The starting design was a nanobody modelled against TusB, a subunit of a sulfurtransferase complex from Spirabiliibacterium. Both the structures and the changes in binding were computed, with nothing measured in the lab.

The target sequence: MLYTFSKSYYPEDELSLILANLRVDDAVLLWQEGVMLAQTHRTLLHALQTPCYALAQDIKARNLTALFAELPIIEQIDMAELVRVSERFHPQLAL

The starting nanobody: QVQLVESGGGSVQAGGSLRLSCAASGNIRFIDLMGWFRQAPGKEREGVAALNTEDGTTYYADSVKGRFTVSLDNAKNTVYLQMNSLKPEDTALYYCAARTLFSDGGRLTASRYAYWGQGTQVTVSA

Predicted starting complex, target first:
Amino acid sequence: MLYTFSKSYYPEDELSLILANLRVDDAVLLWQEGVMLAQTHRTLLHALQTPCYALAQDIKARNLTALFAELPIIEQIDMAELVRVSERFHPQLAL
Amino acid sequence: QVQLVESGGGSVQAGGSLRLSCAASGNIRFIDLMGWFRQAPGKEREGVAALNTEDGTTYYADSVKGRFTVSLDNAKNTVYLQMNSLKPEDTALYYCAARTLFSDGGRLTASRYAYWGQGTQVTVSA
């Protein structure tokens, strides 16, 4: 399953519960305002056992390029790569 | 999480050979691309070679083509870098890296790789 995060804020207890229930074949996508989670919840994202992706255009639009350079575990992807992620990890769960 | 452990570094004279190894472990089922990078003192980390783990396709920086060979042992989840005809300019800290998504863009671009080893030193004397 692909868990997509589009909001800049999620309560810590809710976010932690979602991430604790990730399975071996799941992945995380940060896009839109959800790229802000790398700033506000860095430790939780760094501890992920699943792939984690972030949409590069949303990172650039919010001036977060330097932040994500420090977080290589979060793979930056373009729109063509997002299509491949969606084909590999399905269905999607929008959060 | 993915762990990468490099080995096989050392010192050799120019013209010599070394073989580097990178053992991958953990949640490696999604790794599509493994690469070798190097960083000399005062320089940026640069791509050396990469291998698509699905189809075995290899990619090389122009500076190492014909001298270096990257290969994969699927049974051991280990990627090798065979380095022949070594030059003093090959002296660097060599890193193994991996990413879970392959694309033709950025296959030798360090910022596209999610997982990194600690590095192994290669020193080539004149």
């Amino acid at each position: 399953m692909l868990y997509t995060f589009s909001k800049s804020y999620y309560p810590e207890d809710e976010l932690s519960l979602i991430l604790a229930n990730l399975r071996v074949d799941d992945a995380v996508l940060l896009w839109q305002e959800g790229v802000m989670l790398a700033q506000t919840h860095r430790t939780l994202l760094h501890a992920l056992q699943t792939p984690c992706y972030a949409l590069a255009q949303d990172i650039k639009a919010r001036n977060l390029t330097a932040l994500f350079a420090e977080l290589p575990i979060i793979e930056q992807i373009d729109m063509a790569e997002l299509v491949r992620v969606s084909e590999r990890f399905h269905p999607q769960l929008a959060l | 999480q993915v762990q990468l452990v490099e080995s096989g570094g050392g010192s050799v004279q120019a013209g010599g050979s070394l073989r580097l190894s990178c053992a991958a472990s953990g949640n490696i089922r999604f790794i599509d691309l493994m690469g070798w990078f190097r960083q000399a003192p005062g320089k940026e980390r640069e791509g050396v070679a990469a291998l698509n783990t699905e189809d075995g396709t290899t990619y090389y920086a122009d500076s190492v083509k014909g001298r270096f060979t990257v290969s994969l042992d699927n049974a051991k989840n280990t990627v090798y870098l065979q380095m022949n005809s070594l030059k003093p300019e090959d002296t660097a800290l060599y890193y193994c890296a991996a990413r879970t998504l392959f694309s033709d863009g950025g296959r030798l671009t360090a910022s596209r790789y999610a997982y990194w080893g600690q590095g192994t030193q290669v020193t080539v004397s004149a």

Numbering runs sequentially along each chain, with no antibody scheme applied. The binder's CDR3 lay across the target's strand residues Y53 and E75 and the helix bearing E81, R84, V85 and R88. In CDR1, F30 rested against target D25, R88 and F89, while R29 and D32 formed salt bridges with target D25 and R88, respectively. Each candidate was made from the best design so far, the parent, and compared with it.

The first candidate changed L to I at position 101 and F to P at position 102, both in CDR3. L101 had rested on target Y53 and V85, and F102 had made a backbone hydrogen bond to target R84. The pair was predicted to be beneficial and became the parent. I101 now lay against target E75, I77 and E81, while P102 kept the hydrogen bond and nestled against target R84 and R88. Binder D104 gained a salt bridge to target R84, although R29 and R99 lost theirs. A branched side chain beside a proline may have steadied the loop.

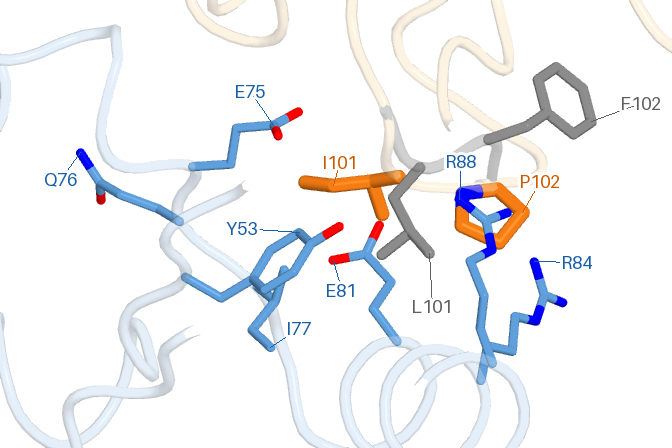
L to I at 101 and F to P at 102 near target E75, I77, E81, R84 and R88, with old side chains gray, new ones orange and target residues blue. Only one of the repeated predictions is pictured each time, with dashes for its possible hydrogen bonds; some don't hold up in repeat predictions, and the text doesn't count them.

The same positions changed again, I to R at 101 and P to E at 102, replacing the side chains that lay against target I77 and R84. This was computed to be strongly unfavorable, and the model could not place the binder reliably. The charges looked complementary to target E81 and R84, but perhaps could not substitute for a compact, nonpolar fit.

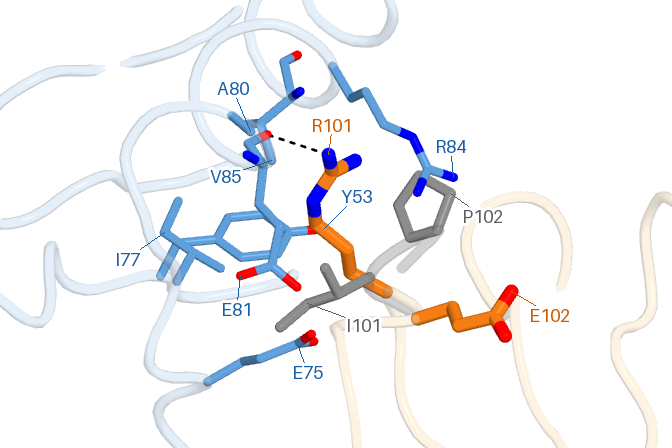
I to R at 101 and P to E at 102, with target E75, I77, E81 and R84.

Next came N to R at position 27 in CDR1 and D to E at position 104 in CDR3. N27 had hydrogen-bonded to the backbone of target V24 and Q49, and D104 had paired with target R84. The candidate scored far below the parent. R27 merely leaned on target Q49, and E104 found no lasting partner. The longer side chains may have overshot polar contacts that suited shorter ones.

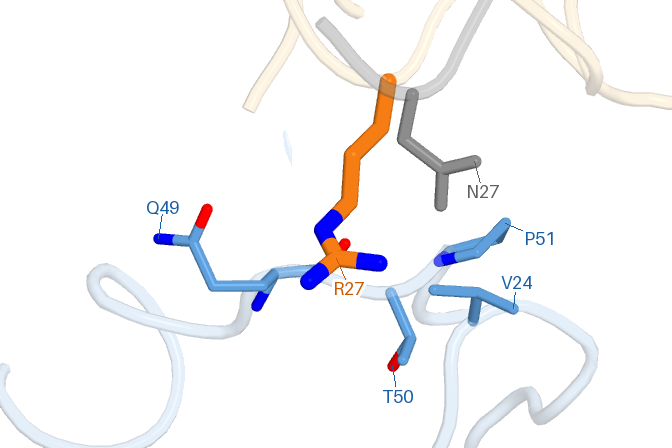
N to R at 27, beside target V24 and Q49.

Another candidate changed I to V at position 28, T to V at position 53 and R to V at position 107, one in each CDR. None of the old residues had consistently touched the target. The set was predicted to be deleterious. The valines made no lasting contact either, but binder Q1 and N27 lost hydrogen bonds to target Q49 and V24, suggesting an indirect effect.

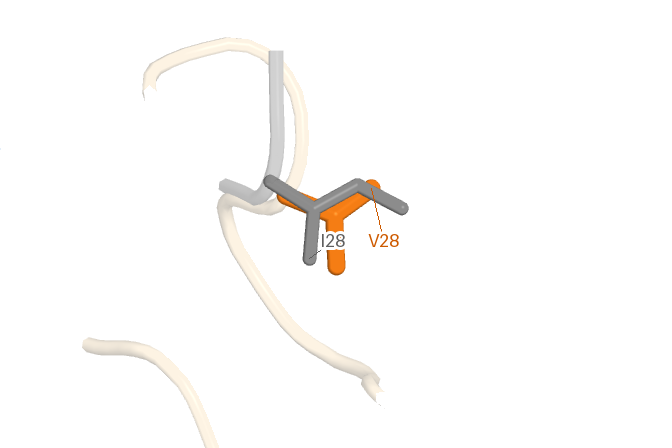
I to V at 28, with no target residue near enough to draw.

In CDR3, S went to I at position 103, R to F at position 112 and A to V at position 114. S103 and R112 had both bonded to target E81, R112 also reached the backbone of target Q76, and A114 sat against target I73 and E75. The result was computed to be highly unfavorable, with no dependable binding geometry. Stripping polar partners from the target's E81 carboxylate was a plausible cause.

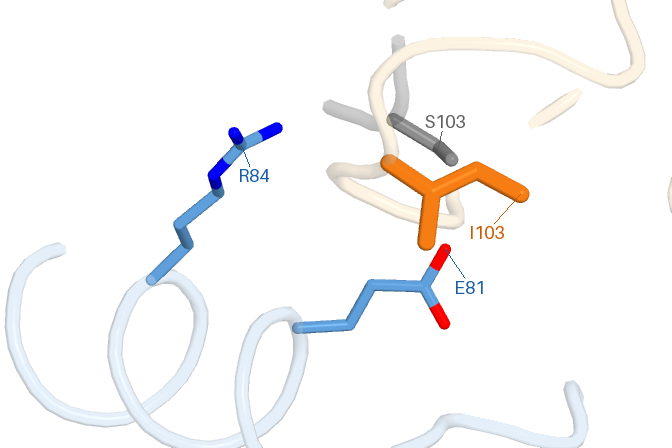
S to I at 103, overlaid on the parent's pose, with target E81 and R84.

Neighbors in CDR1 changed together: D to L at position 32, L to V at position 33 and M to V at position 34. Only D32 had engaged the target, through its salt bridge to R88. This candidate scored above the parent and replaced it. L32 lay against target R88, while the valines stayed out of contact. Binder R29 regained its salt bridge to target D25, and F30 shifted from target R88 toward V24. Leucine may have suited the arginine's hydrocarbon stem, though the valines could also have helped by reshaping the loop.

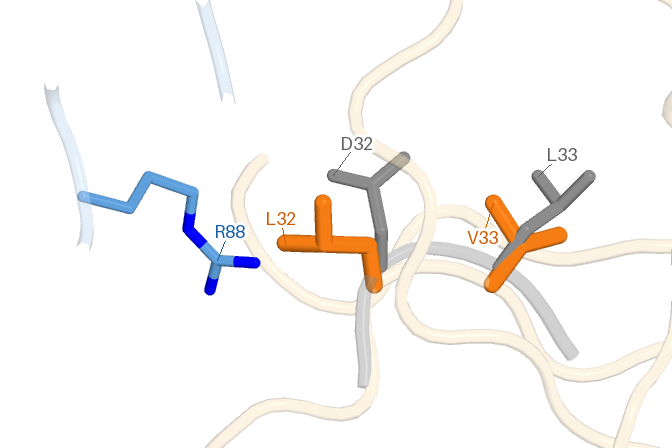
D to L at 32 and L to V at 33, with target R88.

Then L went back to D at position 32, and I back to L at position 101. L32 had touched target R88, and I101 had touched target E75, I77 and E81. The reversal was predicted to be deleterious. D32 recovered its salt bridge, while L101 kept a backbone hydrogen bond to target E75 but no longer packed against it. Here, close packing seemed to matter more than an added charge pair.

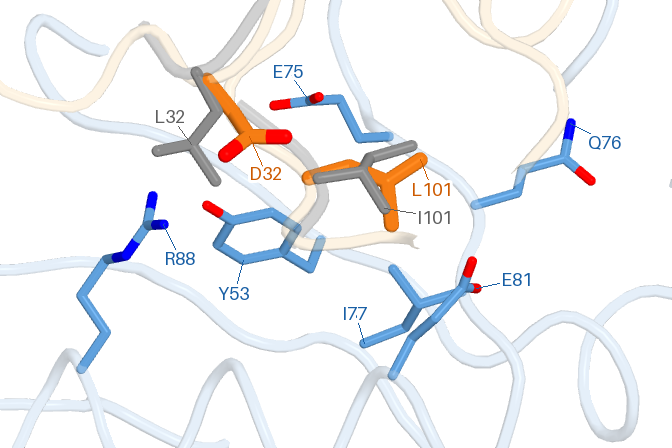
I to L at 101 and L to D at 32, with target E75, I77, E81 and R88.

The following candidate changed F to L at position 30, T to L at position 100 and D to P at position 104. F30 had sat among target V24, D25, P51 and F89, T100 had hydrogen-bonded to target Y53, E75 and R88, and D104 had paired with target R84. It scored far below the parent and yielded no trustworthy complex. Leucine offers neither an aromatic face nor a hydroxyl, and proline has no charge, so any of the changes could have been responsible.

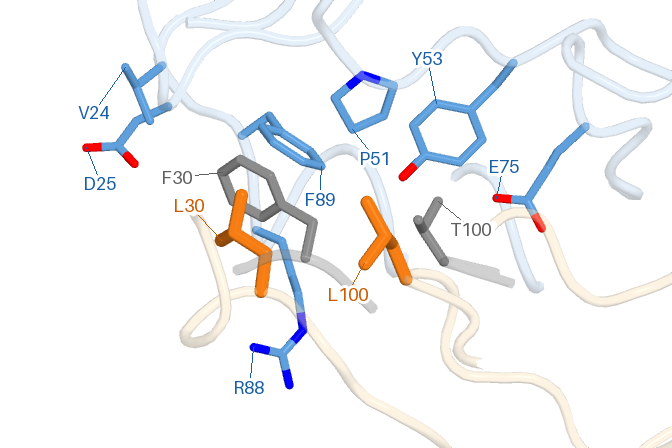
T to L at 100 and F to L at 30, with target P51, Y53, E75 and F89.

Within CDR3, R changed to S at position 99, D to H at position 104 and Y to M at position 115. R99 had only grazed target E75, D104 had bridged to target R84, and Y115 had covered target I73. These changes were computed to be very unfavorable, leaving the binder's placement uncertain. Losing both the acid and the aromatic ring may have loosened the loop's hold.

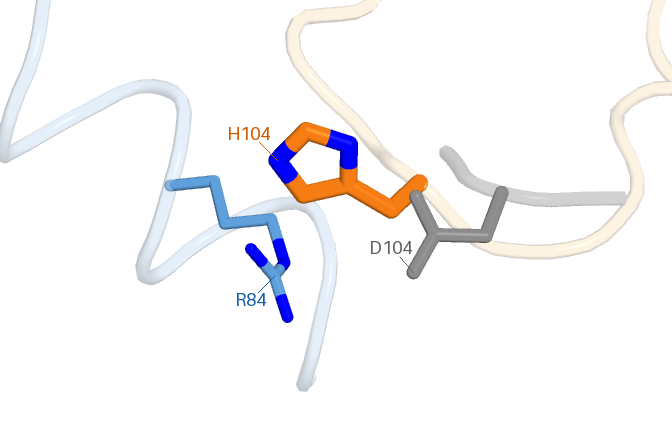
D to H at 104, beside target R84.

One candidate combined F to Y at position 30, R to H at position 99 and R to I at position 112. The old residues had, respectively, sat in the target's patch around P51 and F89, brushed its E75, and bonded to its Q76 and E81. The combination was predicted to be severely deleterious, and no convincing pose emerged. Isoleucine could not reproduce the polar bonds of R112, which made it a reasonable suspect.

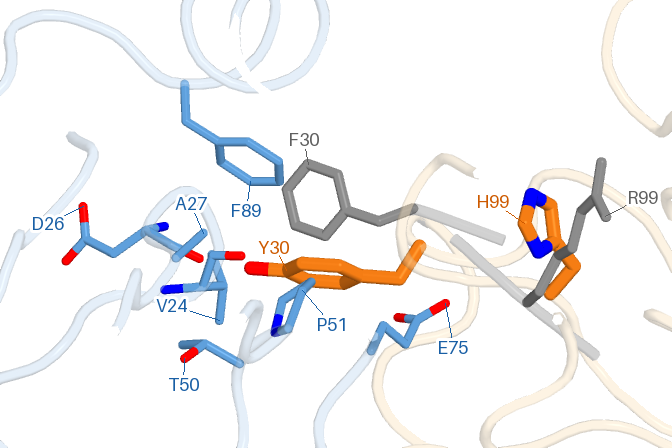
F to Y at 30 and R to H at 99, overlaid on the parent's pose, with target V24, P51, E75 and F89.

Then came I to N at position 101, R to S at position 112 and Y to R at position 113. I101 and R112 had both engaged target E81, with I101 also against target I77, while Y113 had skimmed target P72. The candidate fell far below the parent in score, without a reliable docking. A nonpolar contact and a salt bridge were probably given up together.

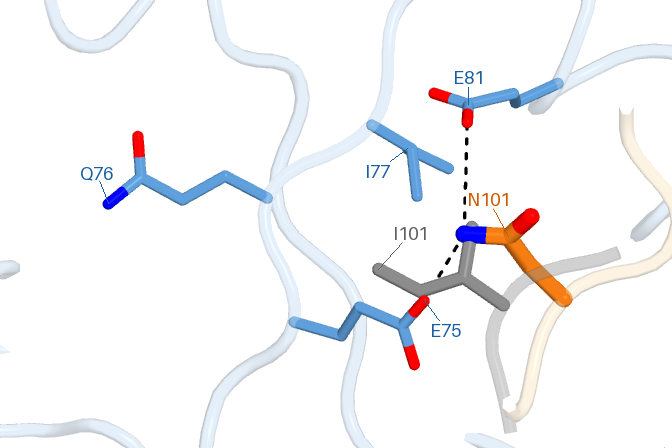
I to N at 101, with target E75, I77 and E81.

Another set changed N to Q at position 27, R to Y at position 29 and Y to G at position 115. N27 had bonded to the backbone of target Q49, R29 had met target V24 and D25, and Y115 had rested on target I73. This was computed to be strongly unfavorable, and the binding mode became uncertain. Disturbing CDR1 while removing a CDR3 ring may have weakened separate parts of the interface at once.

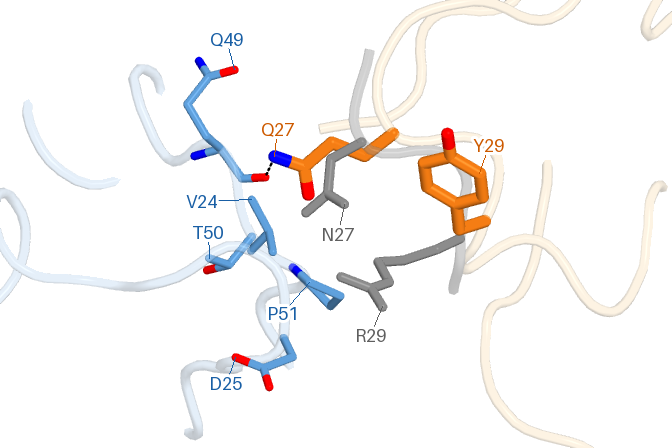
N to Q at 27 and R to Y at 29, with target V24, D25 and Q49.

L to D at position 32 returned, with T to A at position 53 and A to P at position 114. L32 had leaned on target R88, T53 had no regular partner, and A114 had touched target I73 and E75. The candidate scored below the parent. P114 kept the alanine's contacts, but D32 scarcely reached target R88, and binder R112 lost its bond to target Q76. Aspartate again seemed the poorer choice at 32, although proline may also have shifted CDR3.

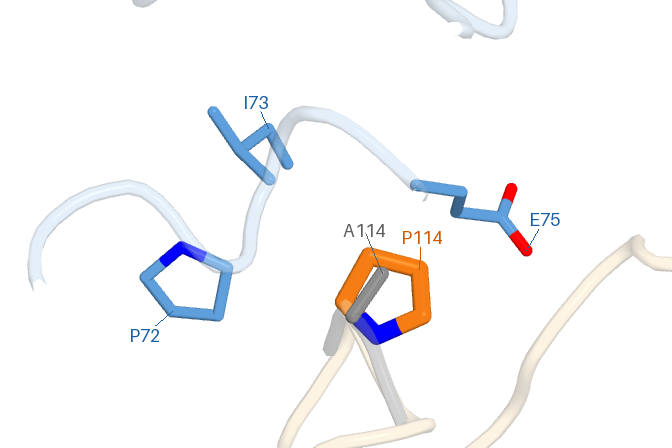
A to P at 114, with target P72, I73 and E75.

The next changes were R to H at position 99, I to Y at position 101 and Y to M at position 113. R99 and Y113 had made glancing contact with target E75 and P72, while I101 had fitted against target E75, I77 and E81. They were predicted to be highly deleterious, and the model settled on no credible complex. Tyrosine may have been too bulky for the isoleucine's site.

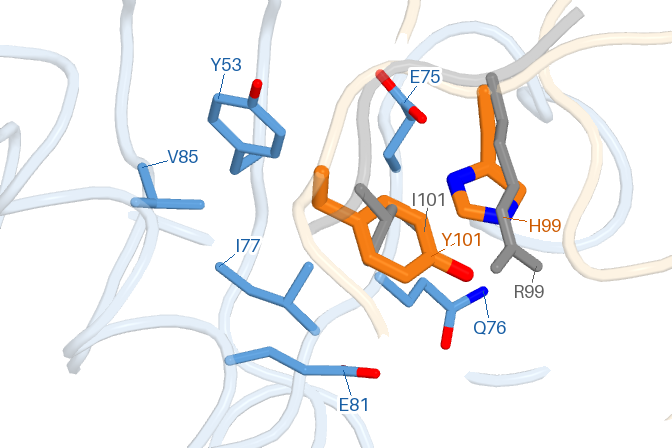
I to Y at 101 and R to H at 99, with target Y53, E75, I77 and E81.

A further candidate changed T to V at position 53, G to T at position 105 and R to V at position 107. None of the old residues had held a contact with the target. It was computed to be favorable and became the parent. T105 just reached target E81, and the valines remained clear. Binder E54 gained a salt bridge to target R88, while L32 lost its packing there and D104 lost its bridge to target R84. Both valines had earlier appeared in a losing candidate, so the gain may have depended on T105, on keeping I28, or on the revised CDR1.

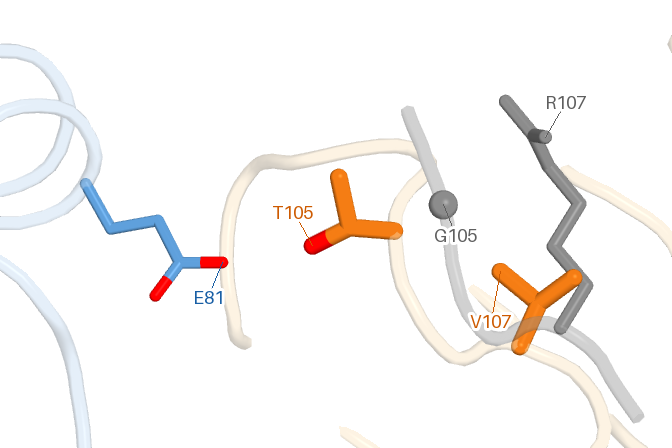
G to T at 105 and R to V at 107, with target E81.

Then P changed to F at position 102 and T to S at position 105. P102 had lain against target R84, V85 and R88, and T105 had grazed target E81. The pair scored far below the parent. Neither new residue kept a contact, and binder I101 and R112 lost hydrogen bonds to target E75 and Q76. The large ring probably fitted poorly against the helix and unsettled the loop.

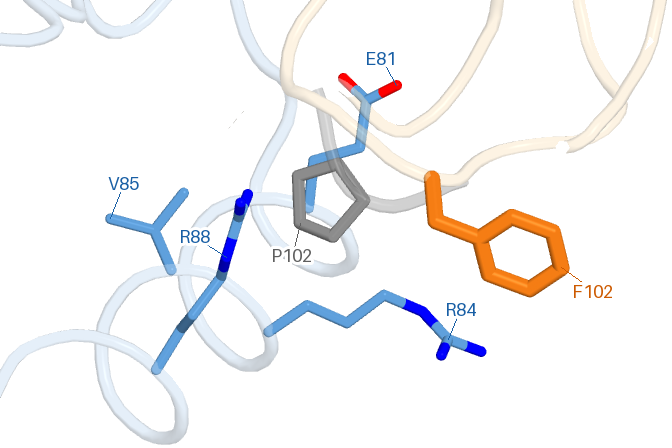
P to F at 102, with target R84, V85 and R88.

Next were N to T at position 27, F to T at position 30 and A to W at position 114. N27 had bonded to target Q49, F30 had rested on target D25, P51 and F89, and A114 had sat against target I73 and E75. The set was predicted to be sharply deleterious, with no well-defined pose. Threonine may have underfilled the site at 30, and tryptophan may have crowded the one at 114.

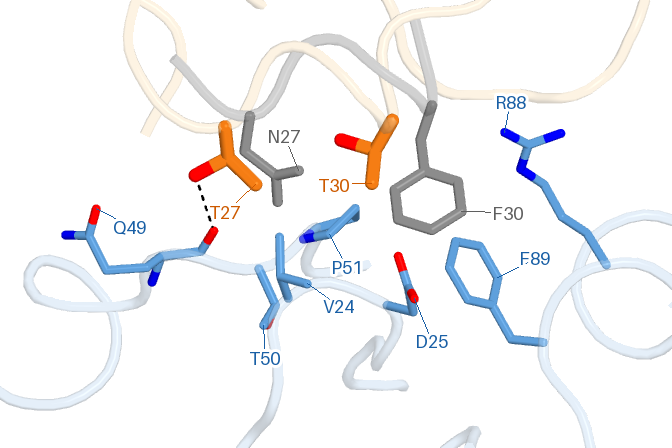
F to T at 30 and N to T at 27, with target D25, Q49, P51 and F89.

Another candidate changed R to I at position 29, F to Y at position 30 and P to G at position 102. R29 had engaged target V24 and D25, F30 the patch around target P51 and F89, and P102 the target's helix at R84, V85 and R88. This was predicted to be neutral, so the parent stayed. I29 made a backbone hydrogen bond to target R88, and G102 lost contact. Y30 kept the ring against target P51 and F89, added packing with V24 and T50, and hydrogen-bonded to the V24 backbone. Those gains may have offset the losses, and they suggested that this tyrosine had not by itself caused the earlier drop.

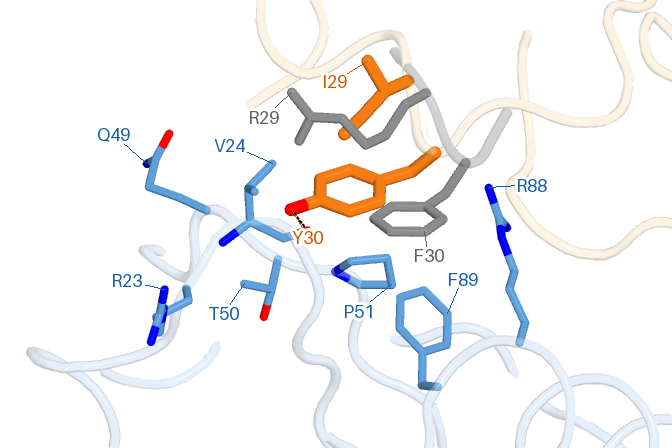
F to Y at 30 and R to I at 29, with target V24, T50, P51, R88 and F89.

Then N changed to H at position 27, P to E at position 102 and Y to G at position 113. N27 had bonded to the backbone of target Q49, P102 had lain on the target's helix, and Y113 had brushed target P72. The candidate was computed to be very unfavorable and could not be placed with confidence. Glutamate at 102 had now appeared in two such candidates, hinting at a poor fit despite the target's nearby arginines.

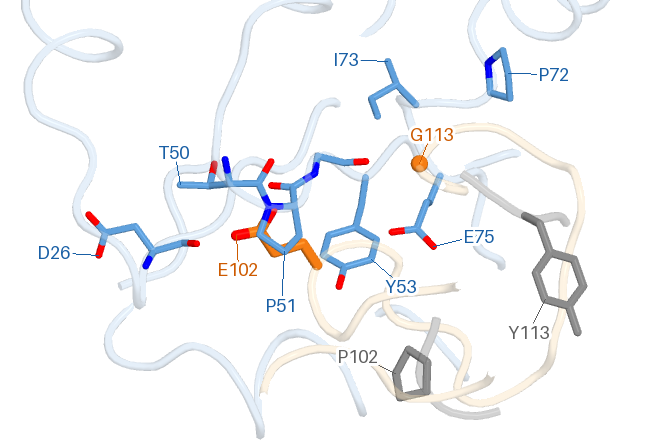
P to E at 102 and Y to G at 113, overlaid on the parent's pose, with target P51, P72, I73 and E75.

The best design overall was therefore the parent that acquired T105. It carried L32, V33, V34, V53, I101, P102, T105 and V107, and scored far above the start, with a confidently predicted interface.

Its sequence: QVQLVESGGGSVQAGGSLRLSCAASGNIRFILVVGWFRQAPGKEREGVAALNVEDGTTYYADSVKGRFTVSLDNAKNTVYLQMNSLKPEDTALYYCAARTIPSDTGVLTASRYAYWGQGTQVTVSA

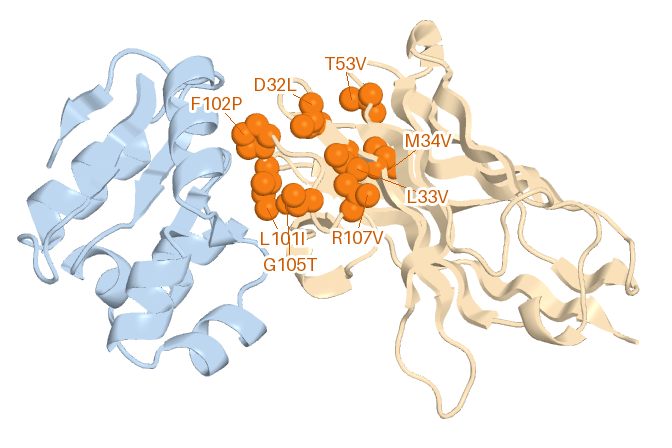
The final complex, with the target pale blue, the binder pale orange and side chains that differ from the start shown as orange spheres.

Because changes always came in groups, the preferences at single positions remained inferences. The predictions favored a CDR3 with a hydroxyl at T100 for target Y53 and E75, a branched hydrophobe at I101 against target I77, and a compact P102 on the helix at target R84, V85 and R88. They favored keeping S103 and R112 as polar partners for target E81, with a small residue at 114 and Y115 over target I73.

In CDR1, the predictions favored an aromatic ring at 30, F or possibly Y, against target P51 and F89, along with N27 for the backbone of target Q49 and leucine over aspartate at 32. Binder R29 and E54 supplied salt bridges to target D25 and R88, though a candidate lacking both scored about the same. The predictions argued against polar or bulky residues at 101, glutamate or phenylalanine at 102, removal of R112, and adding a charge simply because the target offered an opposite one nearby.